# Fitting a minibinder to pyrophosphatase PpaX

This site on pyrophosphatase PpaX poses a problem of mixed chemistry. Greasy side chains sit among acids and bases, spread over helices and loops, so a binder has to cover hydrophobic surface without stranding the charges beside it.

The target sequence: MRYRLMIFDWDGTLMDSLERIVACMQAASRDVGWGELSEEAVRDIIGLGLPEAIAKLCPGIGPDQAEALRQRYAYHFVEGDVTPMPFYPGVAEGLSRLRADDTSRLAVATGKSRRGLDRIFRESDCGHWFHASRTADETLSKPHPRMLEELLDELGVPVEEAVMIGDTEYDLEMARALGMDRVAVTYGVHAPERLALSRPAFTAHGFPELVDWLHA

The 94-residue starting binder: MPSPKAEFLAFFRSLSPEEQRAFLALLRERNPSPILDPIYEENADQSLEMLAYAYFWNYLGGSPGDDFGDDDDEAAEAARERLEALRRRFERRR

Backbone model:
């Protein structure tokens, strides 16, 4: 095992949620009269905390309209949209392989809220894969490195024995701020060319490839 | 009963423009954001109200897809306590 602690982003890294996020944000924008949001614009902000995401996505939006946008997004995500959010191919098997090594620690660092992550843990019966997690509402948002600092402290792992695995520059730059190794996955949100700018230790094109590399 | 975010906006709107800038600086100290900070510094296309709202919301926590807002009584109470703590801290700076 290359690292003692492996820290994963959720959306775009473990779970294929991008279509649902994009669809819900576009619907919410139409509902509140902000306008049509391109898929590219919405994808750019996936992984950020919601206040940062809306401020960046909607230049010039006022706070009343931003709150309405948030409420319509949440409605569509919870009640309106039926877009599936499966795990990416090989994730469940790969996490089971990593978890089988008793010296390994698995963690999550996500832009989701604690409520959202815990709901997924319950609904998908996957919380047992992870030893710890941090969410945007518990700490400072990506790319600020606080999530990672807290996970290192909780699990008692030095930074040089940990890796952050993600699909966005926000994930990779968060790790880079601590001198932590980072791994890019190309099947998620950000393009490979963008991810390369954060100088990842490895770039995986699928989760099985990533797990094989971690096991080496 | 107004949401904690609506209470925050009412409070922020009651401040003079100079006080609004000072209060926003306090929010930034408490919860810095590598995403919001450049937007604030450029000052283009963003109102002070929206930035203060975004920093306050960030101070409360939240994320896409599972932010049920202020309808949760426990979360709303915690948010009001955080707002009051900020107001007291701001008053001490006057």
């Amino acid at each position: 095992m290359r690292y003692r602690l492996m820290i994963f982003d959720w959306d775009g890294t473990l779970m294929d949620s991008l279509e649902r996020i994009v669809a819900c944000m576009q619907a919410a924008s139409r509902d509140v009269g902000w306008g049509e949001l391109s898929e590219e614009a919405v994808r750019d902000i996936i992984g950020l905390g919601l206040p940062e995401a809306i401020a960046k996505l909607c230049p010039g939006i006022g706070p009343d309209q931003a709150e309405a946008l948030r409420q319509r997004y949440a409605y569509h995500f919870v009640e309106g949209d039926v877009t599936p959010m499966p795990f990416y191919p090989g994730v469940a098997e790969g996490l089971s392989r990593l978890r089988a090594d008793d010296t390994s620690r698995l963690a999550v660092a996500t832009g989701k809220s604690r409520r959202g992550l815990d709901r997924i843990f319950r609904e998908s019966d996957c919380g047992h894969w992870f030893h710890a997690s941090r969410t945007a509402d518990e700490t400072l948002s990506k790319p600020h490195p606080r999530m990672l600092e807290e996970l290192l402290d909780e699990l008692g792992v030095p930074v040089e024995e940990a890796v952050m695995i993600g699909d966005t520059e926000y994930d990779l730059e968060m790790a880079r701020a601590l001198g932590m190794d980072r791994v890019a996955v190309t099947y998620g949100v950000h393009a490979p060319e963008r991810l390369a700018l954060s100088r990842p230790a490895f770039t995986a094109h699928g989760f099985p490839e990533l797990v094989d590399w971690l096991h080496a | 009963m107004p949401s904690p975010k609506a209470e925050f906006l009412a409070f922020f709107r009651s401040l003079s423009p100079e006080e609004q800038r000072a209060f926003l600086a306090l929010l930034r100290e408490r919860n810095p954001s590598p995403i919001l900070d450049p937007i604030y510094e450029e000052n283009a296309d963003q109102s002070l109200e929206m930035l203060a709202y975004a920093y306050f919301w960030n101070y409360l926590g939240g994320s896409p897809g599972d932010d049920f807002g202020d309808d949760d009584d426990e979360a709303a109470e915690a948010a009001r306590e955080r707002l009051e703590a900020l107001r007291r801290r701001f008053e001490r700076r006057r």

All structures and binding effects here are computed, and none has been tested experimentally. Each round makes substitutions in the current lead, the best design so far. Residues belong to the binder unless marked as the target's.

## 1. Q46E and F68Y

Would Q46E with F68Y change how the starting design binds? No, the prediction is essentially the same, so neither is kept.

Q46 only grazes the target, and E46 finds no steady partner. In the binder's loop, F68 rests against target V78, R115 and R119, while Y68 makes only light contacts. That loosening carries no apparent net cost.

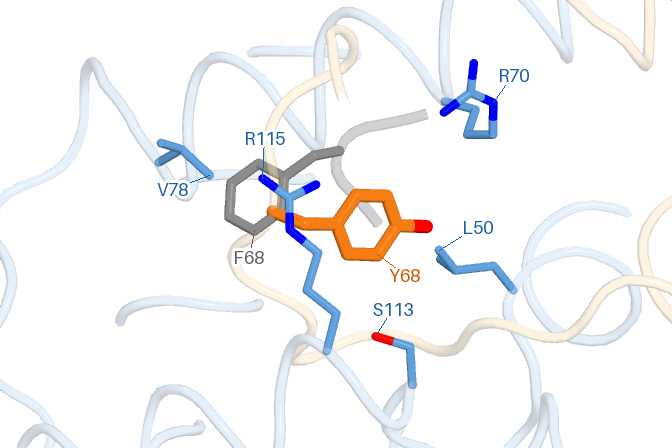
F68Y near target V78, S113 and R115, with the old binder overlaid on the new pose: old side chain gray, new one orange, target residues blue. These views use one predicted model apiece and draw its polar contacts as dashes; a bond that most other predictions lack is treated as absent in the text.

## 2. S33G and Q46L

Do S33G and Q46L make the binder stickier? No, it is predicted to be less sticky, and the lead stays.

Loop residue S33 hydrogen-bonds to target E52, a link that disappears with glycine. L46 merely brushes target A55, G60 and I61. Losing the serine's hydroxyl is a plausible cause, though the pair is not separated.

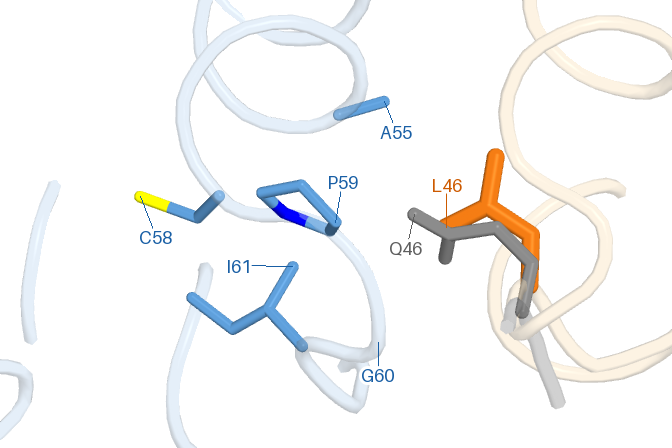
Q46L beside target A55, G60 and I61.

## 3. Y53M and F68H

Where does the Y53M, F68H variant land relative to the current lead? Far below it in the predictions, so it is dropped.

Y53, on helix 4, lies against target P63 and E67 and hydrogen-bonds to the latter. Methionine has neither ring nor hydroxyl, and histidine makes position 68 more polar. The variant has no reliable modeled pose, so its contacts cannot explain the fall.

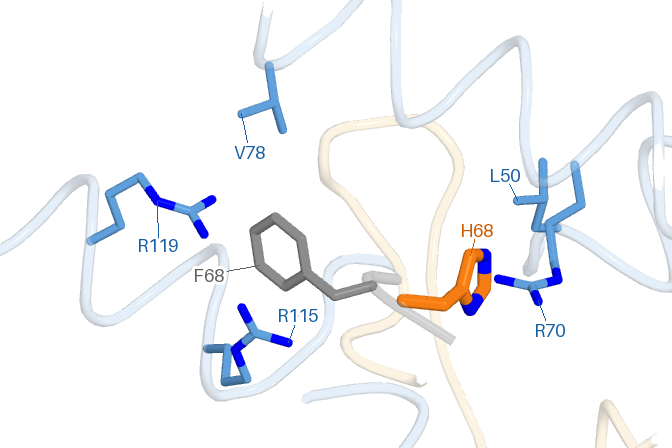
F68H with target V78, R115 and R119.

## 4. Y53R

Would Y53R alone make any difference to binding? Yes, predicted binding is far weaker, and tyrosine stays.

Arginine might seem a natural partner for target E67, yet again no dependable pose emerges. The inference is that an opposite charge cannot replace tyrosine's combination of a flat ring against target P63 and a well-placed hydroxyl.

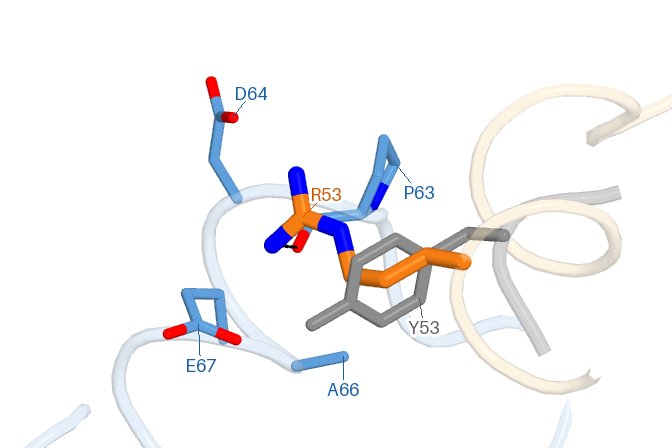
Y53R with target P63, D64, A66 and E67.

## 5. P64F

Does P64F make the binder stickier? Yes, in the model it does, and this variant becomes the current lead.

The loop proline leans only on target L50. Phenylalanine reaches a largely hydrophobic pocket of target I21, M25, I45, L48, L50, A53 and Y73. Its backbone also hydrogen-bonds with that of target G111. Proline is compact and lacks a backbone NH, so both longer reach and a freer backbone probably help.

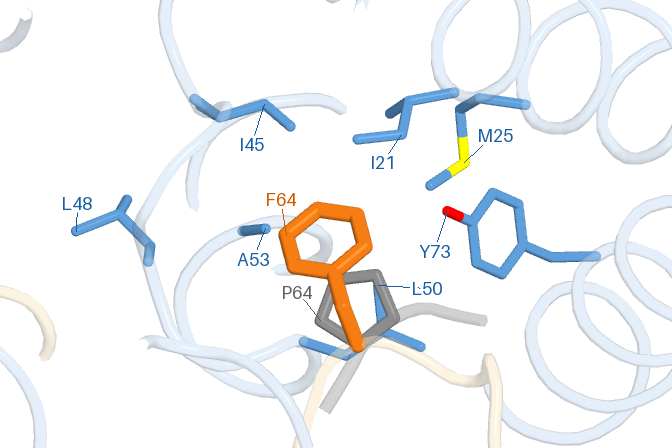
P64F among target I21, M25, I45, L48, L50, A53 and Y73.

## 6. L9F and D66N

Where do L9F and D66N put the design? Far below the current lead in predicted binding, so both are discarded.

Position 9, on helix 1, touches target P63 either way. Loop residue D66 has a salt bridge to target K112 and contacts with target F77 and R119, whereas neutral N66 holds nothing steadily. The backbone bond from F64 to target G111 also goes. The lost charge may unsettle the loop, although L9F could contribute.

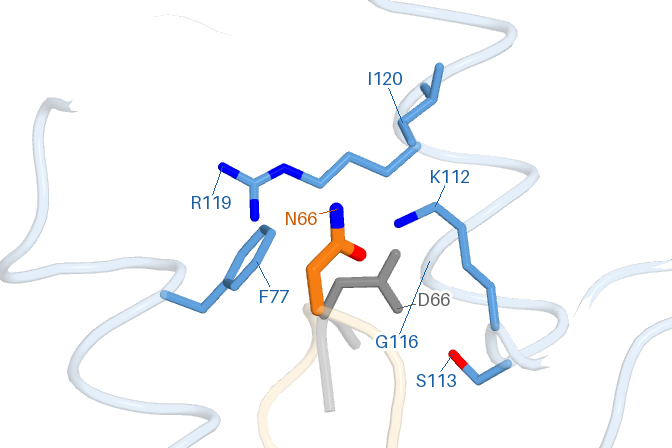
D66N near target F77, K112 and R119.

## 7. S47N

Would S47N alter binding? No, the computed result is essentially unchanged, and the lead stands.

Neither serine nor asparagine makes a lasting target contact from this loop position, which fits the indifferent outcome.

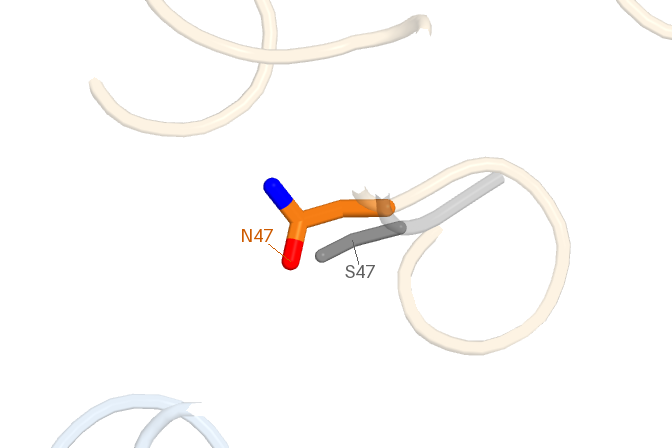
S47N, with no target residue close enough to be drawn.

## 8. G61N and G65T

Do G61N and G65T make the binder stickier? No, it is expected to be less sticky, and both glycines remain.

These positions touch the target only lightly, before and after. Their neighbors suffer, though: S63 loses target S113, F64 loses target A53 and W57 loses target I54. Glycine allows backbone angles that other residues resist, so either substitution may distort the loop.

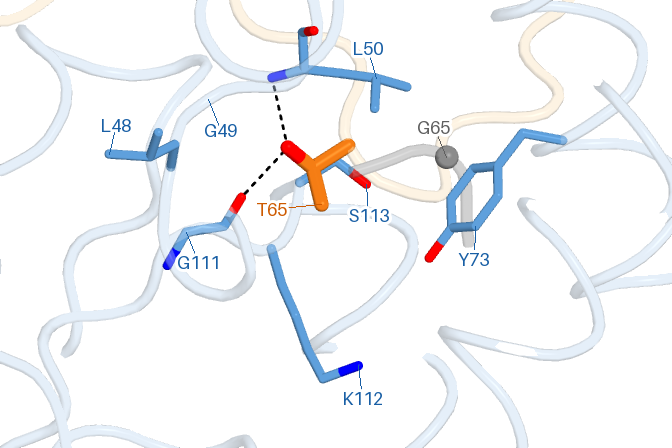
G65T near target L50, Y73 and S113.

## 9. I39L and M50F

Where does the I39L, M50F variant land? Above the current lead in the predictions, and both substitutions carry forward.

On helix 4, M50 contacts target I61, P63 and A66. F50 keeps all three and adds target I54 and A55. On helix 3, L39 sits more loosely against target A55 than isoleucine does. A broad ring covering a hydrophobic patch is an appealing explanation, but neither change is tried alone.

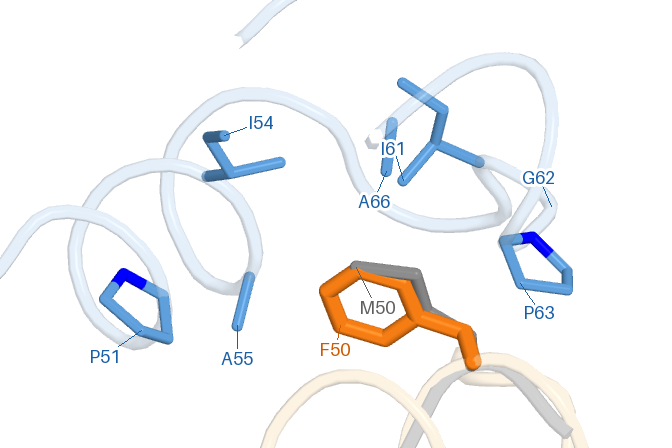
M50F against target I54, A55, I61, P63 and A66.

## 10. D72G

Would D72G change the binder's hold on the target? No, the model shows essentially no difference, and D72 stays.

In the current lead, this loop aspartate only skims target R115, so glycine appears to give up little by losing touch.

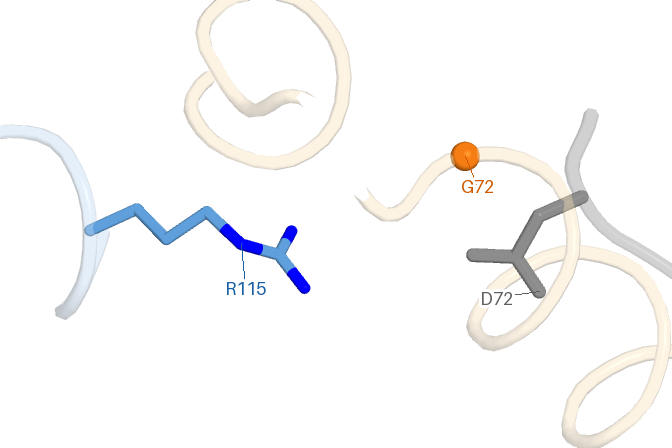
D72G near target R115.

## 11. R30K and A54E

Do R30K and A54E make the binder stickier? No, it is predicted to be much less sticky, and neither is kept.

K30, on helix 2, loses arginine's faint contact with target L140. On helix 4, E54 presses on target P51, which alanine only approaches. Meanwhile F50 loses target I54 and Y53 loses target A66. A bulkier, charged residue may crowd this hydrophobic face, though the pairing leaves that unproven.

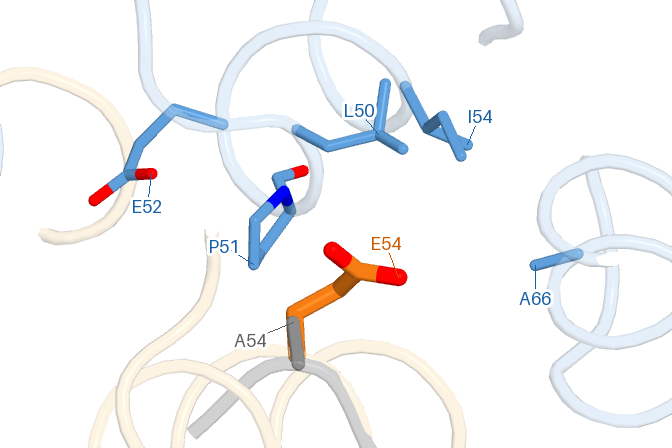
A54E beside target L50, P51 and E52.

## 12. S47N and G69A

Where does S47N land when paired with G69A? Above the current lead, by prediction, and the pair is adopted.

Position 47 remains peripheral. A69 settles against target R115, which glycine hardly reaches. Nearby, D67 gains a hydrogen bond to the backbone of target G116, and F68 gains contact with target E79. The neutral result of round 7 hints that alanine matters more, but that test used an earlier lead.

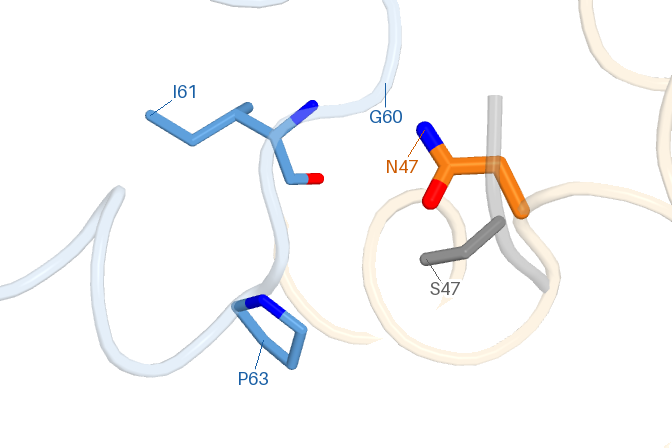
S47N near target G60, I61 and P63.

## 13. F50Y and F64Q

Would F50Y with F64Q change binding? Yes, it is predicted to be stronger, and this becomes the current lead.

Y50 retains most of the ring's packing and adds a hydrogen bond to the backbone of target P51. Q64 leaves the hydrophobic pocket, keeps the backbone bond with target G111, and hydrogen-bonds to target D11 and the backbone of target K112. Position 64 thus seems to have polar partners within reach as well as greasy ones. Which substitution drives the gain is unresolved.

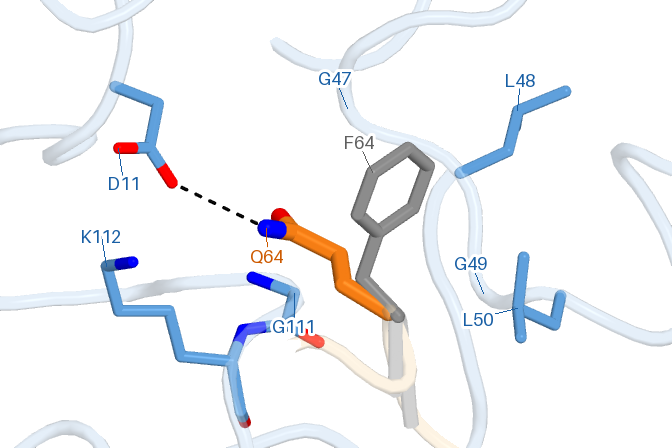
F64Q with target D11, G111 and K112.

## 14. E49K and D70E

Do E49K and D70E make the binder stickier? No, it is modeled as about equally sticky, so the lead is unchanged.

Position 49, on helix 4, touches target P63 with either charge. In the loop, E70 adds a salt bridge to an existing contact with target R70, but also approaches target E67. Attraction and repulsion may cancel.

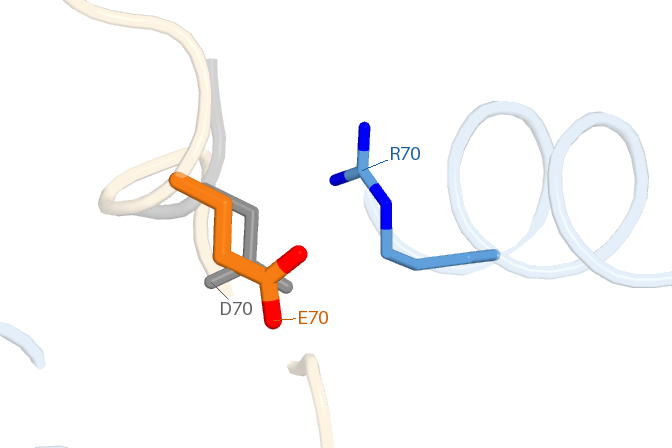
D70E beside target R70.

## 15. E49I and Y53W

Where does the E49I, Y53W variant land? Far below the current lead in predicted binding, and it is set aside.

I49 still touches target P63. W53 spreads across target P51, P63, A66 and E67 but loses tyrosine's hydrogen bond to that glutamate, and W57 slips off target L50. Extra bulk may be a poor trade for the hydroxyl, although E49I could share responsibility.

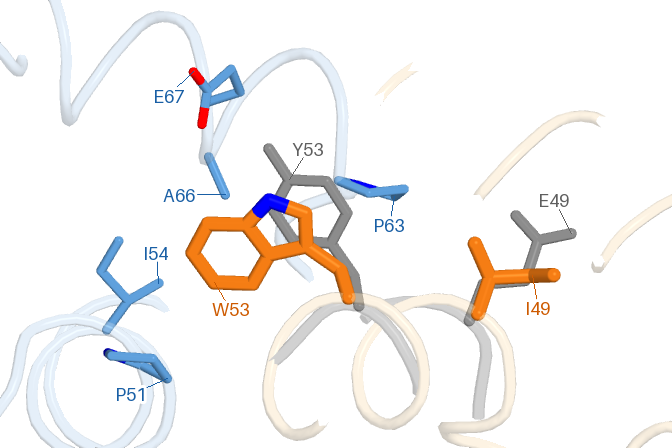
Y53W and E49I with target P51, I54, P63, A66 and E67.

## What this target wants

The best design comes from round 13 and carries I39L, S47N, M50Y, P64Q and G69A. Its modeled interface is confident, and it is predicted to bind far better than the start.

Its sequence: MPSPKAEFLAFFRSLSPEEQRAFLALLRERNPSPILDPLYEENADQNLEYLAYAYFWNYLGGSQGDDFADDDDEAAEAARERLEALRRRFERRR

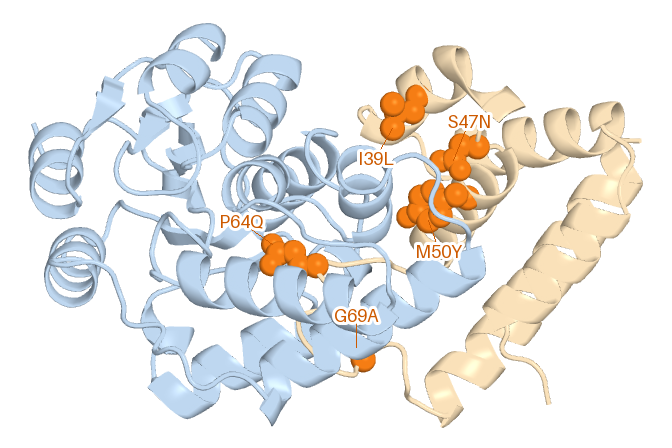
The final complex, with the target pale blue, the binder pale orange and the side chains that differ from the start as orange spheres.

The predictions favor an aromatic face on helix 4. Y50 and W57 cover the target's hydrophobic surface around I54, while Y53 pairs ring packing with a hydrogen bond to target E67. Every variant replacing Y53 fares much worse.

In the following loop, they favor a longer residue than proline at 64, able to make a backbone bond with target G111: phenylalanine helps, and glutamine features in the best design. With less certainty, since the evidence comes from paired substitutions, they favor an acid at 66 for target K112, alanine at 69 against target R115, and serine at 33 for target E52.

The modeled results argue against a bulky acid at 54, against replacing the glycines at 61 and 65 together, and against counting on extra charge pairs around positions 70 and 72.